Scientist: A glutamate on a helix of our target, the RteC protein from Prevotellaceae, pairs with two arginines of the starting nanobody at once. Numbering is sequential along each chain.

The target is: MSNKRDLKRTINYICSDLFAECIAASLYSGEPDQENVKALLASILNIHTNYICRISHPEPGVEKKLYFKNLIKNFNKDVSEVIDQINAMQ

The starting nanobody is: QVQLQESGGGLVQPGGSLRLSCAASGDISSILRMGWYRQSPGKQRELVATIFRRRATNHVYSVKGRFTISRENAKNAWYLQMNSLKPEDTGVYYCHAIWGLDVGSWGQGTQVTVSS

Structure prediction before any mutation:
Amino acid sequence: MSNKRDLKRTINYICSDLFAECIAASLYSGEPDQENVKALLASILNIHTNYICRISHPEPGVEKKLYFKNLIKNFNKDVSEVIDQINAMQ
Amino acid sequence: QVQLQESGGGLVQPGGSLRLSCAASGDISSILRMGWYRQSPGKQRELVATIFRRRATNHVYSVKGRFTISRENAKNAWYLQMNSLKPEDTGVYYCHAIWGLDVGSWGQGTQVTVSS
């Protein structure tokens, strides 16, 4: 399992790329739904902030290995949903 | 599961060019990002270039303007075109794919040697 620094770096990386892809998708779609684009961009920022915080401040009383396993699983699910929405814009 | 195989490495003179290939098999539709990394003797593995699944190529620091990452959808392959090669580019080049946080695969590596 990657250490906290590596997890944060990868999250920064993925979220930055999703943000850029969402903007690019909106520019190429012709007449994008501006509210949908805005909401999706906000979701990406919230995902980033939320998961960085959870890595920095692990919940006490939860076994550490299980905590990070679930965190990784949930992040990947959230990313998949963002990607589906980006794909739907096009 | 995605399996990766690099090819195209070899010995080349300074100023020369090589094209590395990374062939992917398995469920490639799940790949979020492909990257090329290199490891020079005595150094840690470093990122060379990456491409996000559909669009953007991202940052290339020490190799800016000389290396280009690209994708060929019809062959499920990614490439690293390396031009103006220098001795400091010598190392083992690895293809890396991720389909999520802490979920990814590495190729076996291909040796690139730049020497006269």

Colleague: The structures and binding effects here are all predictions, so experiments might show something different. Each variant is compared with its parent, the best design up to that point.

Scientist: Might the nanobody's G100F, D102E variant be expected to bind more poorly?

Colleague: Yes, far poorer binding is expected. In the parent's CDR3, G100 grazes target N76, while D102 hydrogen-bonds to target S2 and rests against I72. The variant has no reliable placement, so crowding by the new ring is only a guess.

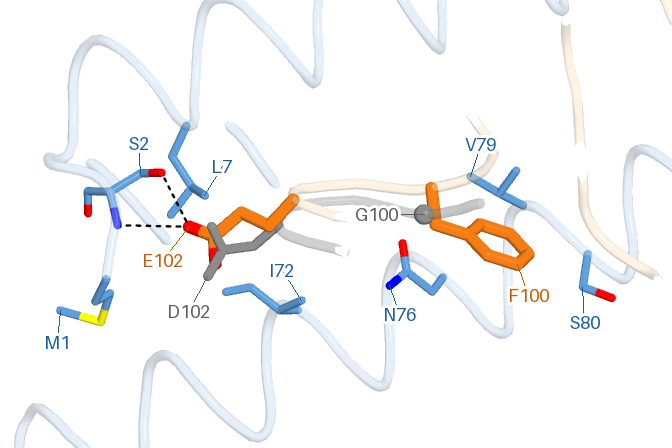
G100F and D102E near target S2, I72 and N76, with old side chains gray, new ones orange and target residues blue. Here and below, any dashes link polar atoms that lie close in one sampled model; the description keeps to bonds found in a majority of the models.

Scientist: How does the L32K, R55L variant fare against the parent?

Colleague: It is predicted to fare far worse. L32 in CDR1 lightly touches target V79 and I83, and R55 in CDR2 skims target E21 and A24. No dependable complex emerges. Lysine may dislike those nonpolar neighbours, but the mutations are not separated.

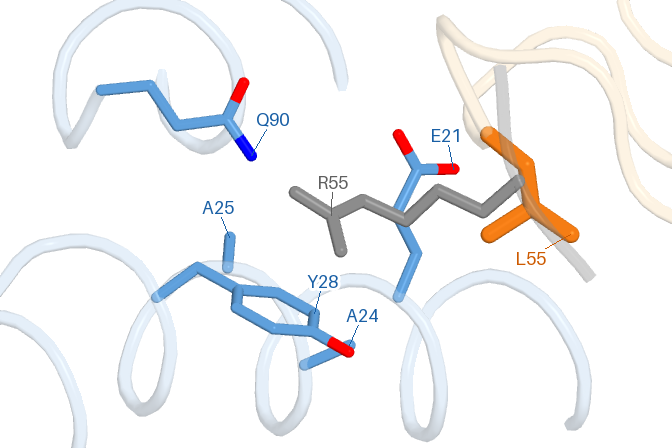
R55L laid onto the parent's pose, near target E21, A24 and Y28.

Scientist: Is the R33S, F52T variant likely to gain or lose affinity?

Colleague: It is predicted to lose affinity. Binder R33 lies against target Y13, hydrogen-bonds to it and forms a salt bridge with D17. Binder F52 covers target D17 and E21. The new geometry is uncertain, but two short side chains probably cannot span that surface.

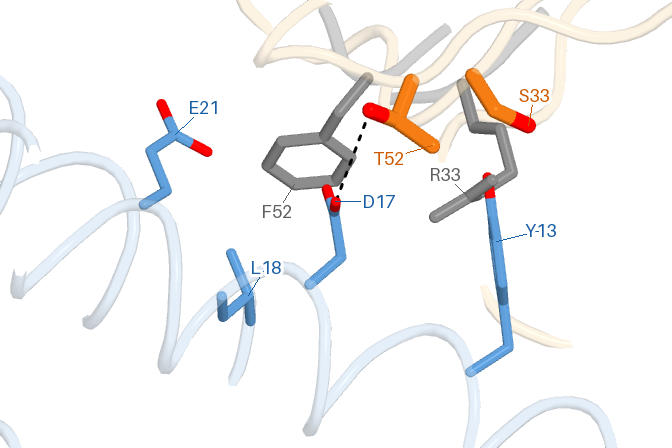
R33S and F52T beside target Y13, D17 and E21.

Scientist: Might the R53D, R55F variant bind more poorly?

Colleague: Yes, it is expected to bind much more poorly. Binder R53 forms a salt bridge with target E21, touches I83 and hydrogen-bonds to N87, whereas binder R55 makes little contact. The variant cannot be placed confidently, though aspartate plausibly repels the target's glutamate.

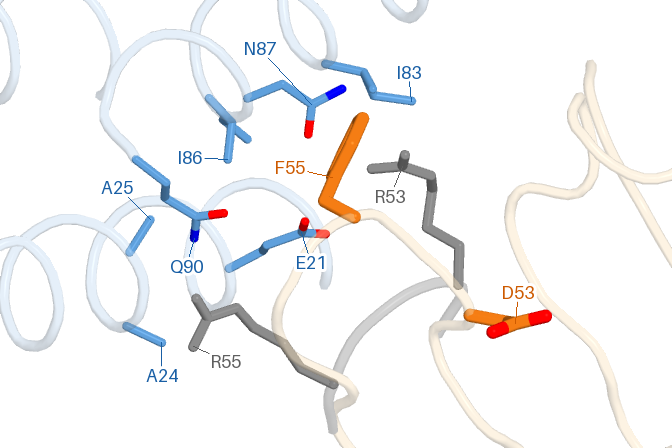
R53D and R55F laid onto the parent's pose, near target E21, I83 and N87.

Scientist: Briefly, how does the R33N, N58V, D102N variant fare?

Colleague: It fares worse in the predictions. Binder N58 has no lasting contact, but R33 holds target Y13 and D17, and binder D102 holds target S2 and I72. Disturbing those contacts may be the cost, though the new arrangement is unresolved.

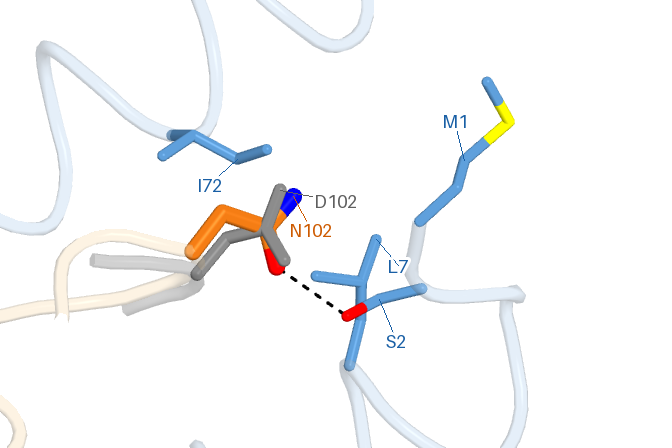
D102N near target S2, L7 and I72.

Scientist: Assess whether the R53L, R55Y variant gains or loses affinity.

Colleague: A large gain is predicted, and it becomes the parent. Binder L53 gives up arginine's salt bridge and hydrogen bond but nestles against target E21 and I83. Binder Y55, replacing a glancing contact, spreads over target E21, A24, A25, Y28 and Q90, and hydrogen-bonds to Q90. The backbone of binder residues 54 to 56 now hydrogen-bonds to target E21, and binder F52 reaches target I14. The loop seems to cradle the carboxylate while the tyrosine ring covers a surface left open by small alanines. The credit belongs to the pair.

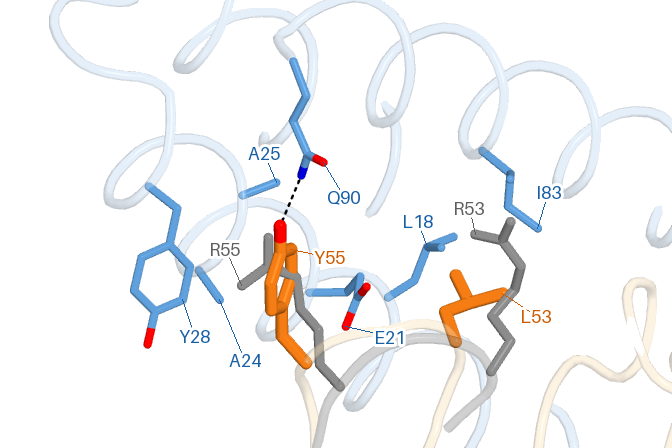
R53L and R55Y among target E21, A24, A25, Y28 and I83.

Scientist: Would you expect poorer binding from the L53I, Y55R variant?

Colleague: Yes, far poorer binding is predicted. Both positions lose their steady contacts, the nanobody shifts, and the backbone bonds to target E21 disappear. Losing the ring, or branching the side chain closer to the backbone, may unseat the loop.

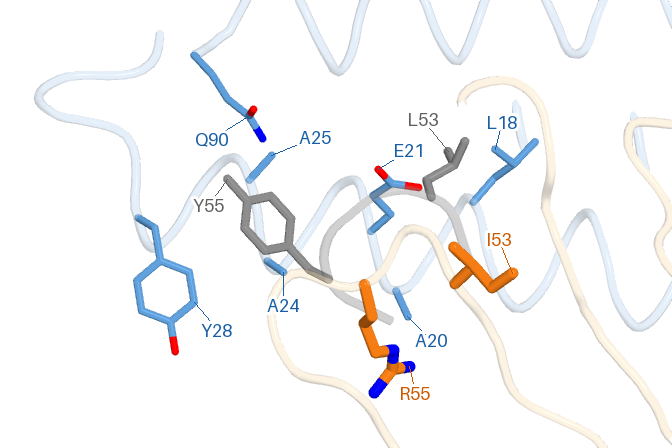
L53I and Y55R near target E21, A24 and Y28.

Scientist: How does the L32F, I98R variant compare with the parent?

Colleague: It is predicted to fare better, and both mutations carry forward. Binder L32 touches only target I83, while F32 adds I14 and V79. Binder position 98 trades packing against target I14 for a hydrogen bond to Y13. Some contacts go, including binder F52's with target I14. The larger ring may take over that nonpolar patch, though neither mutation is tried alone.

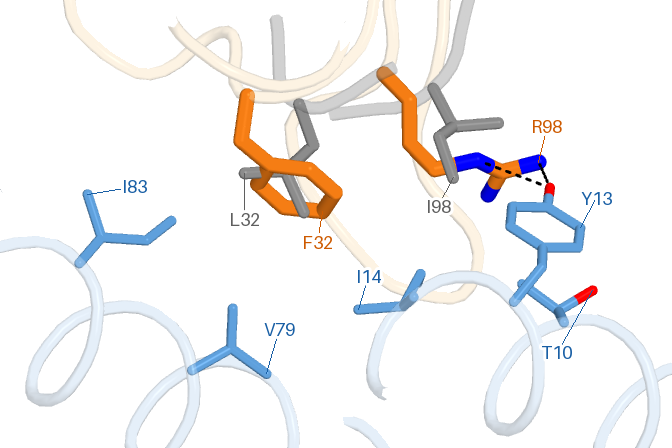
L32F and I98R beside target Y13, I14, V79 and I83.

Scientist: Should the S30K, F52L variant gain or lose affinity?

Colleague: A large loss is predicted. Binder position 30 makes no steady contact before or after, and L52 touches target D17, L18 and E21 just as phenylalanine does. The contacts do not explain this result.

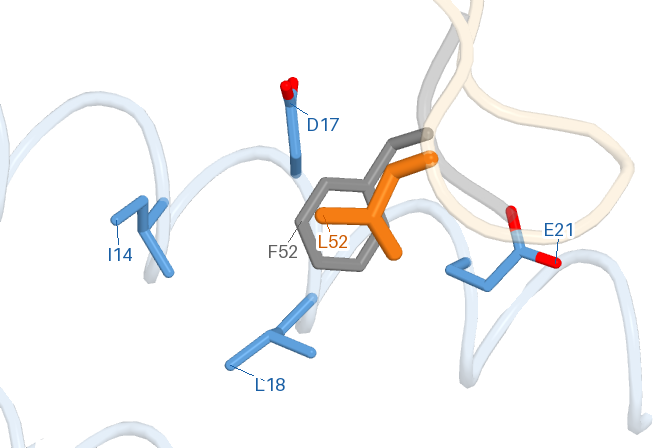
F52L beside target D17, L18 and E21.

Scientist: Might the F52L, G100R variant bind more poorly?

Colleague: Yes, much poorer binding is expected. In the parent, F52 covers target D17, L18 and E21, and binder G100 brushes target N76. The variant has no trustworthy pose, but sharing F52L with the previous variant makes that mutation the suspect.

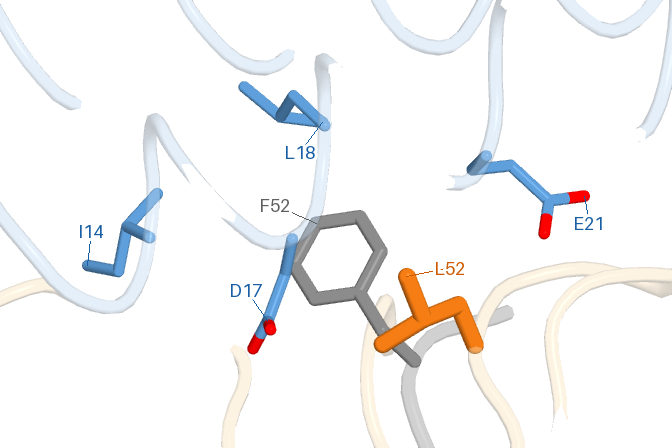
F52L with target I14, D17, L18 and E21.

Scientist: How does the variant combining S30K, F52L and G100R fare?

Colleague: Far worse, by prediction. Binder K30 finds no stable partner, L52 keeps the same neighbours, and R100 settles against target N76, while binder F32 loses target V79. All three F52L variants suffer, suggesting that leucine cannot replace the flat ring even when it touches the same residues.

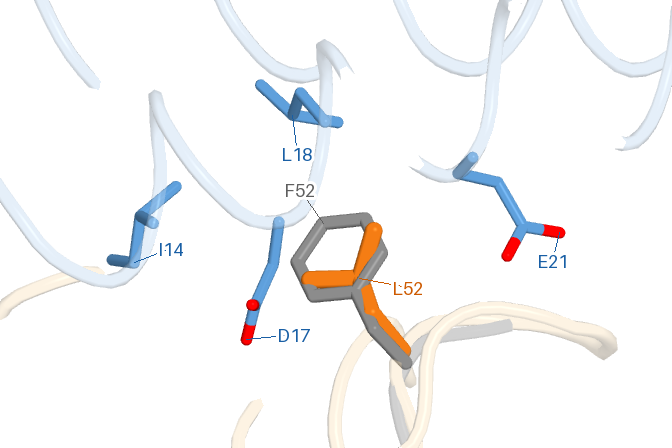
F52L near target I14, D17, L18 and E21.

Scientist: Assess the likely affinity change for the F52G, L53R, G104S variant.

Colleague: It is expected to lose a great deal. Binder G104 has no steady contact, but F52 and L53 both press on target E21. No convincing complex forms. Glycine removes the ring and may loosen CDR2, although the arginine could also contribute.

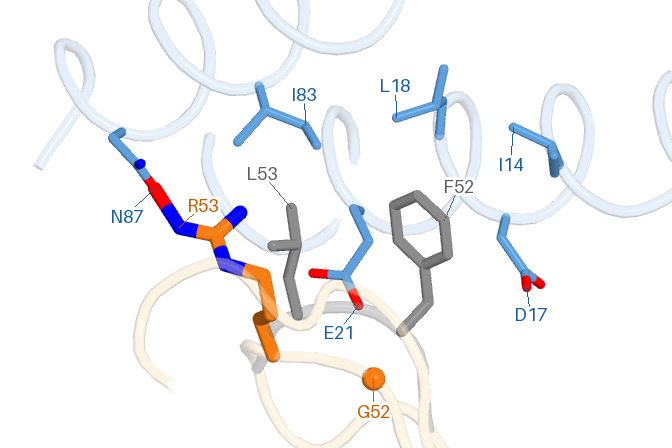
F52G and L53R near target D17, E21 and I83.

Scientist: Might the F52N, L53R variant be a poorer binder?

Colleague: Yes, it is predicted to be far poorer. Binder N52 only grazes target D17. Binder R53 regains its salt bridge to target E21 and hydrogen bond to N87, but the nanobody moves, and its R54 and Y55 lose their backbone bonds to that glutamate. The salt bridge apparently does not compensate.

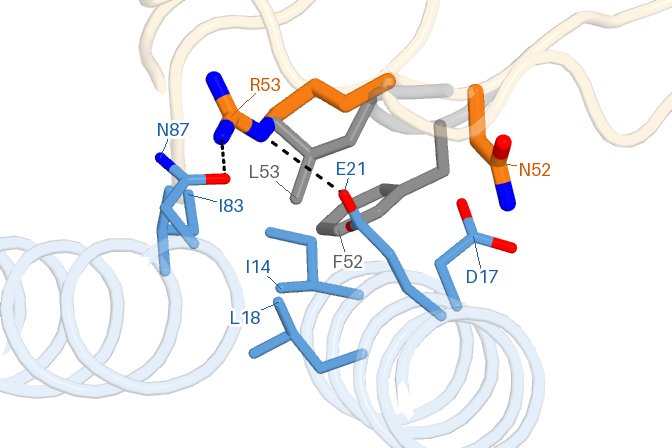
F52N and L53R beside target D17, E21 and N87.

Scientist: Could you describe how the S30K, I31A, G100R variant fares?

Colleague: It fares better in the predictions and becomes the parent. Unlike serine, binder K30 forms a salt bridge with target D84, hydrogen-bonds to S80 and lies along S80 and I83. Binder R100 and F32 now lean on target N76, and binder F52 reaches target I83, though binder N58 loses a hydrogen bond to target D17. Binder position 31 has no steady contact either way. Since K30 finds no partner in earlier variants, the smaller A31 or the retained F52 may help position it.

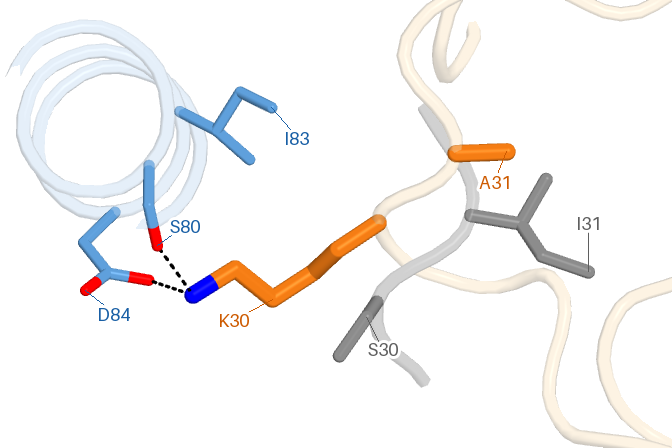
S30K and I31A near target S80, I83 and D84.

Scientist: Is the L53R, R100G variant likely to gain or lose affinity?

Colleague: A large loss is expected. Binder R53 keeps leucine's packing partners and adds polar bonds to target E21 and N87. However, binder G100 hardly reaches target N76, and binder K30 stops lying against target S80 and I83. Those losses may outweigh the new bonds, and either reversion could be responsible.

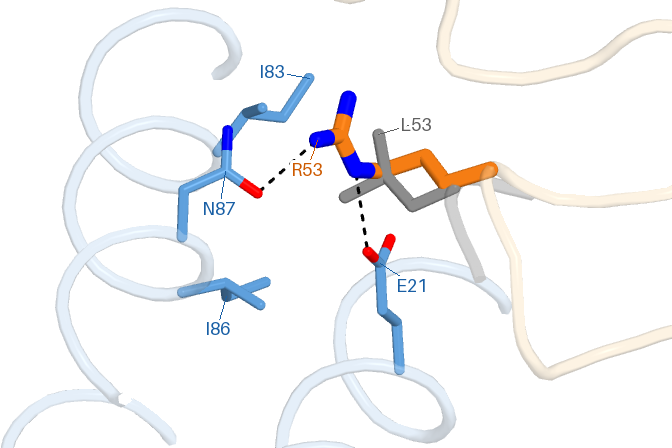
L53R among target E21, I83 and N87.

Scientist: Might the Y55W, L101A variant bind more poorly?

Colleague: Yes, far poorer binding is predicted. Binder W55 preserves tyrosine's contacts. Binder L101 fills a pocket of target L7, T10, I11, I72 and F75, whereas alanine keeps only F75 and the backbone bond to target N76. Binder K30 also loses contacts, while R98 gains some. The emptied hydrophobic pocket is the likeliest cause, though tryptophan is not cleared.

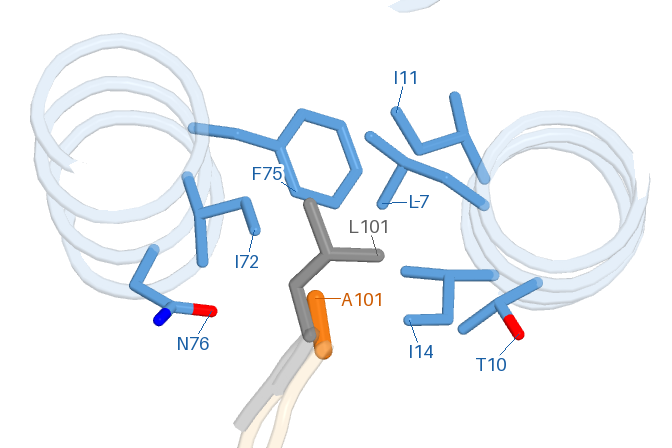
L101A among target L7, T10, I11, I72 and F75.

Scientist: How does the F52Y, L53K, R98S variant fare?

Colleague: It is predicted to fare far worse. The parent's R98 now only skims target M1 and T10, while binder F52 and L53 both contact target E21 and I83. The variant's placement is uncertain, but a hydroxyl and a charge may be hard to bury there.

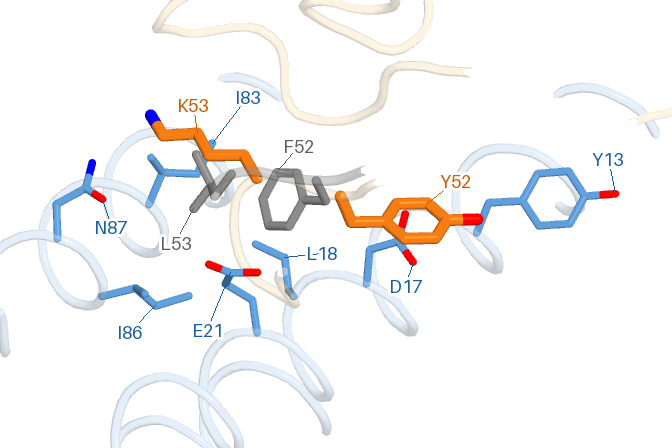
F52Y and L53K laid onto the parent's pose, near target L18, E21 and I83.

Scientist: Assess whether the F32A, D102Q variant gains or loses affinity.

Colleague: It is expected to lose heavily. Binder F32 spans target I14, N76, V79 and I83, and binder D102 touches target I72 and hydrogen-bonds to N76. There is no reliable new structure. Alanine probably leaves a cavity, but glutamine's share is unknown.

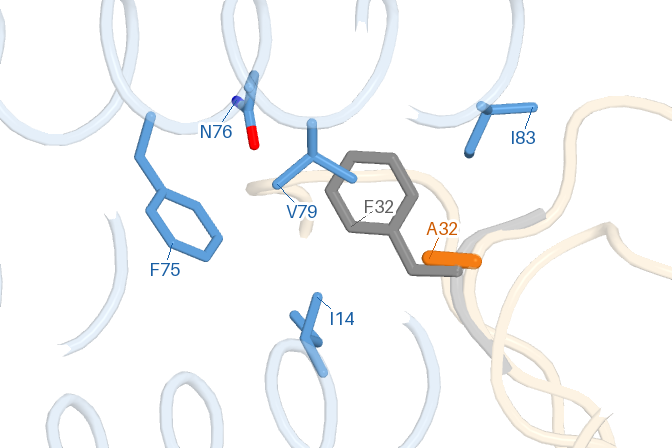
F32A laid onto the parent's pose, near target I14, N76, V79 and I83.

Scientist: Which design comes out best overall?

Colleague: The one carrying S30K, I31A, L32F, R53L, R55Y, I98R and G100R. It is predicted to bind far better than the start, with a confidently modelled interface.

Its sequence is: QVQLQESGGGLVQPGGSLRLSCAASGDISKAFRMGWYRQSPGKQRELVATIFLRYATNHVYSVKGRFTISRENAKNAWYLQMNSLKPEDTGVYYCHARWRLDVGSWGQGTQVTVSS

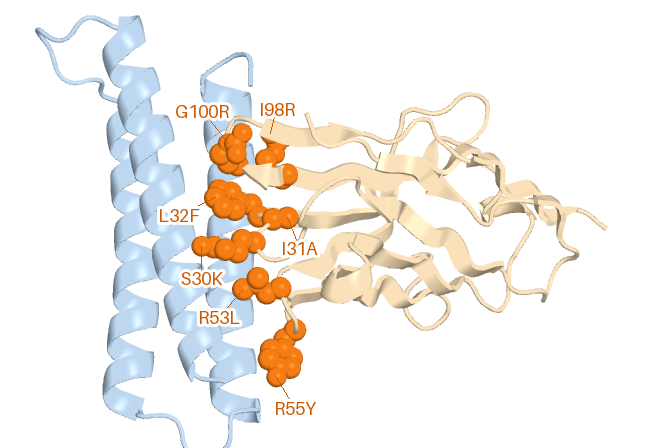
The final complex, with the target pale blue, the binder pale orange and side chains that differ from the start as orange spheres.

Scientist: What does this target want from a binder?

Colleague: The predictions favor nonpolar side chains fitted against its helices. Binder L101 fills the pocket around target I11 and F75, binder F32 bridges target I14, V79 and I83, and binder Y55 covers target A24, A25 and Y28. Around target E21, they favor binder F52 and L53 for packing, with the backbone of residues 54 to 56 supplying hydrogen bonds. At the edges they favor polar residues, with binder K30 reaching target D84, and binder R100 and D102 meeting target N76. Binder R33 stays against target Y13.

Because the mutations come in groups, these individual preferences are inferences. Still, the predictions argue against shrinking binder positions 32, 33 or 101, replacing F52, or putting a charge back at 53, even when it offers a salt bridge to the target's glutamate.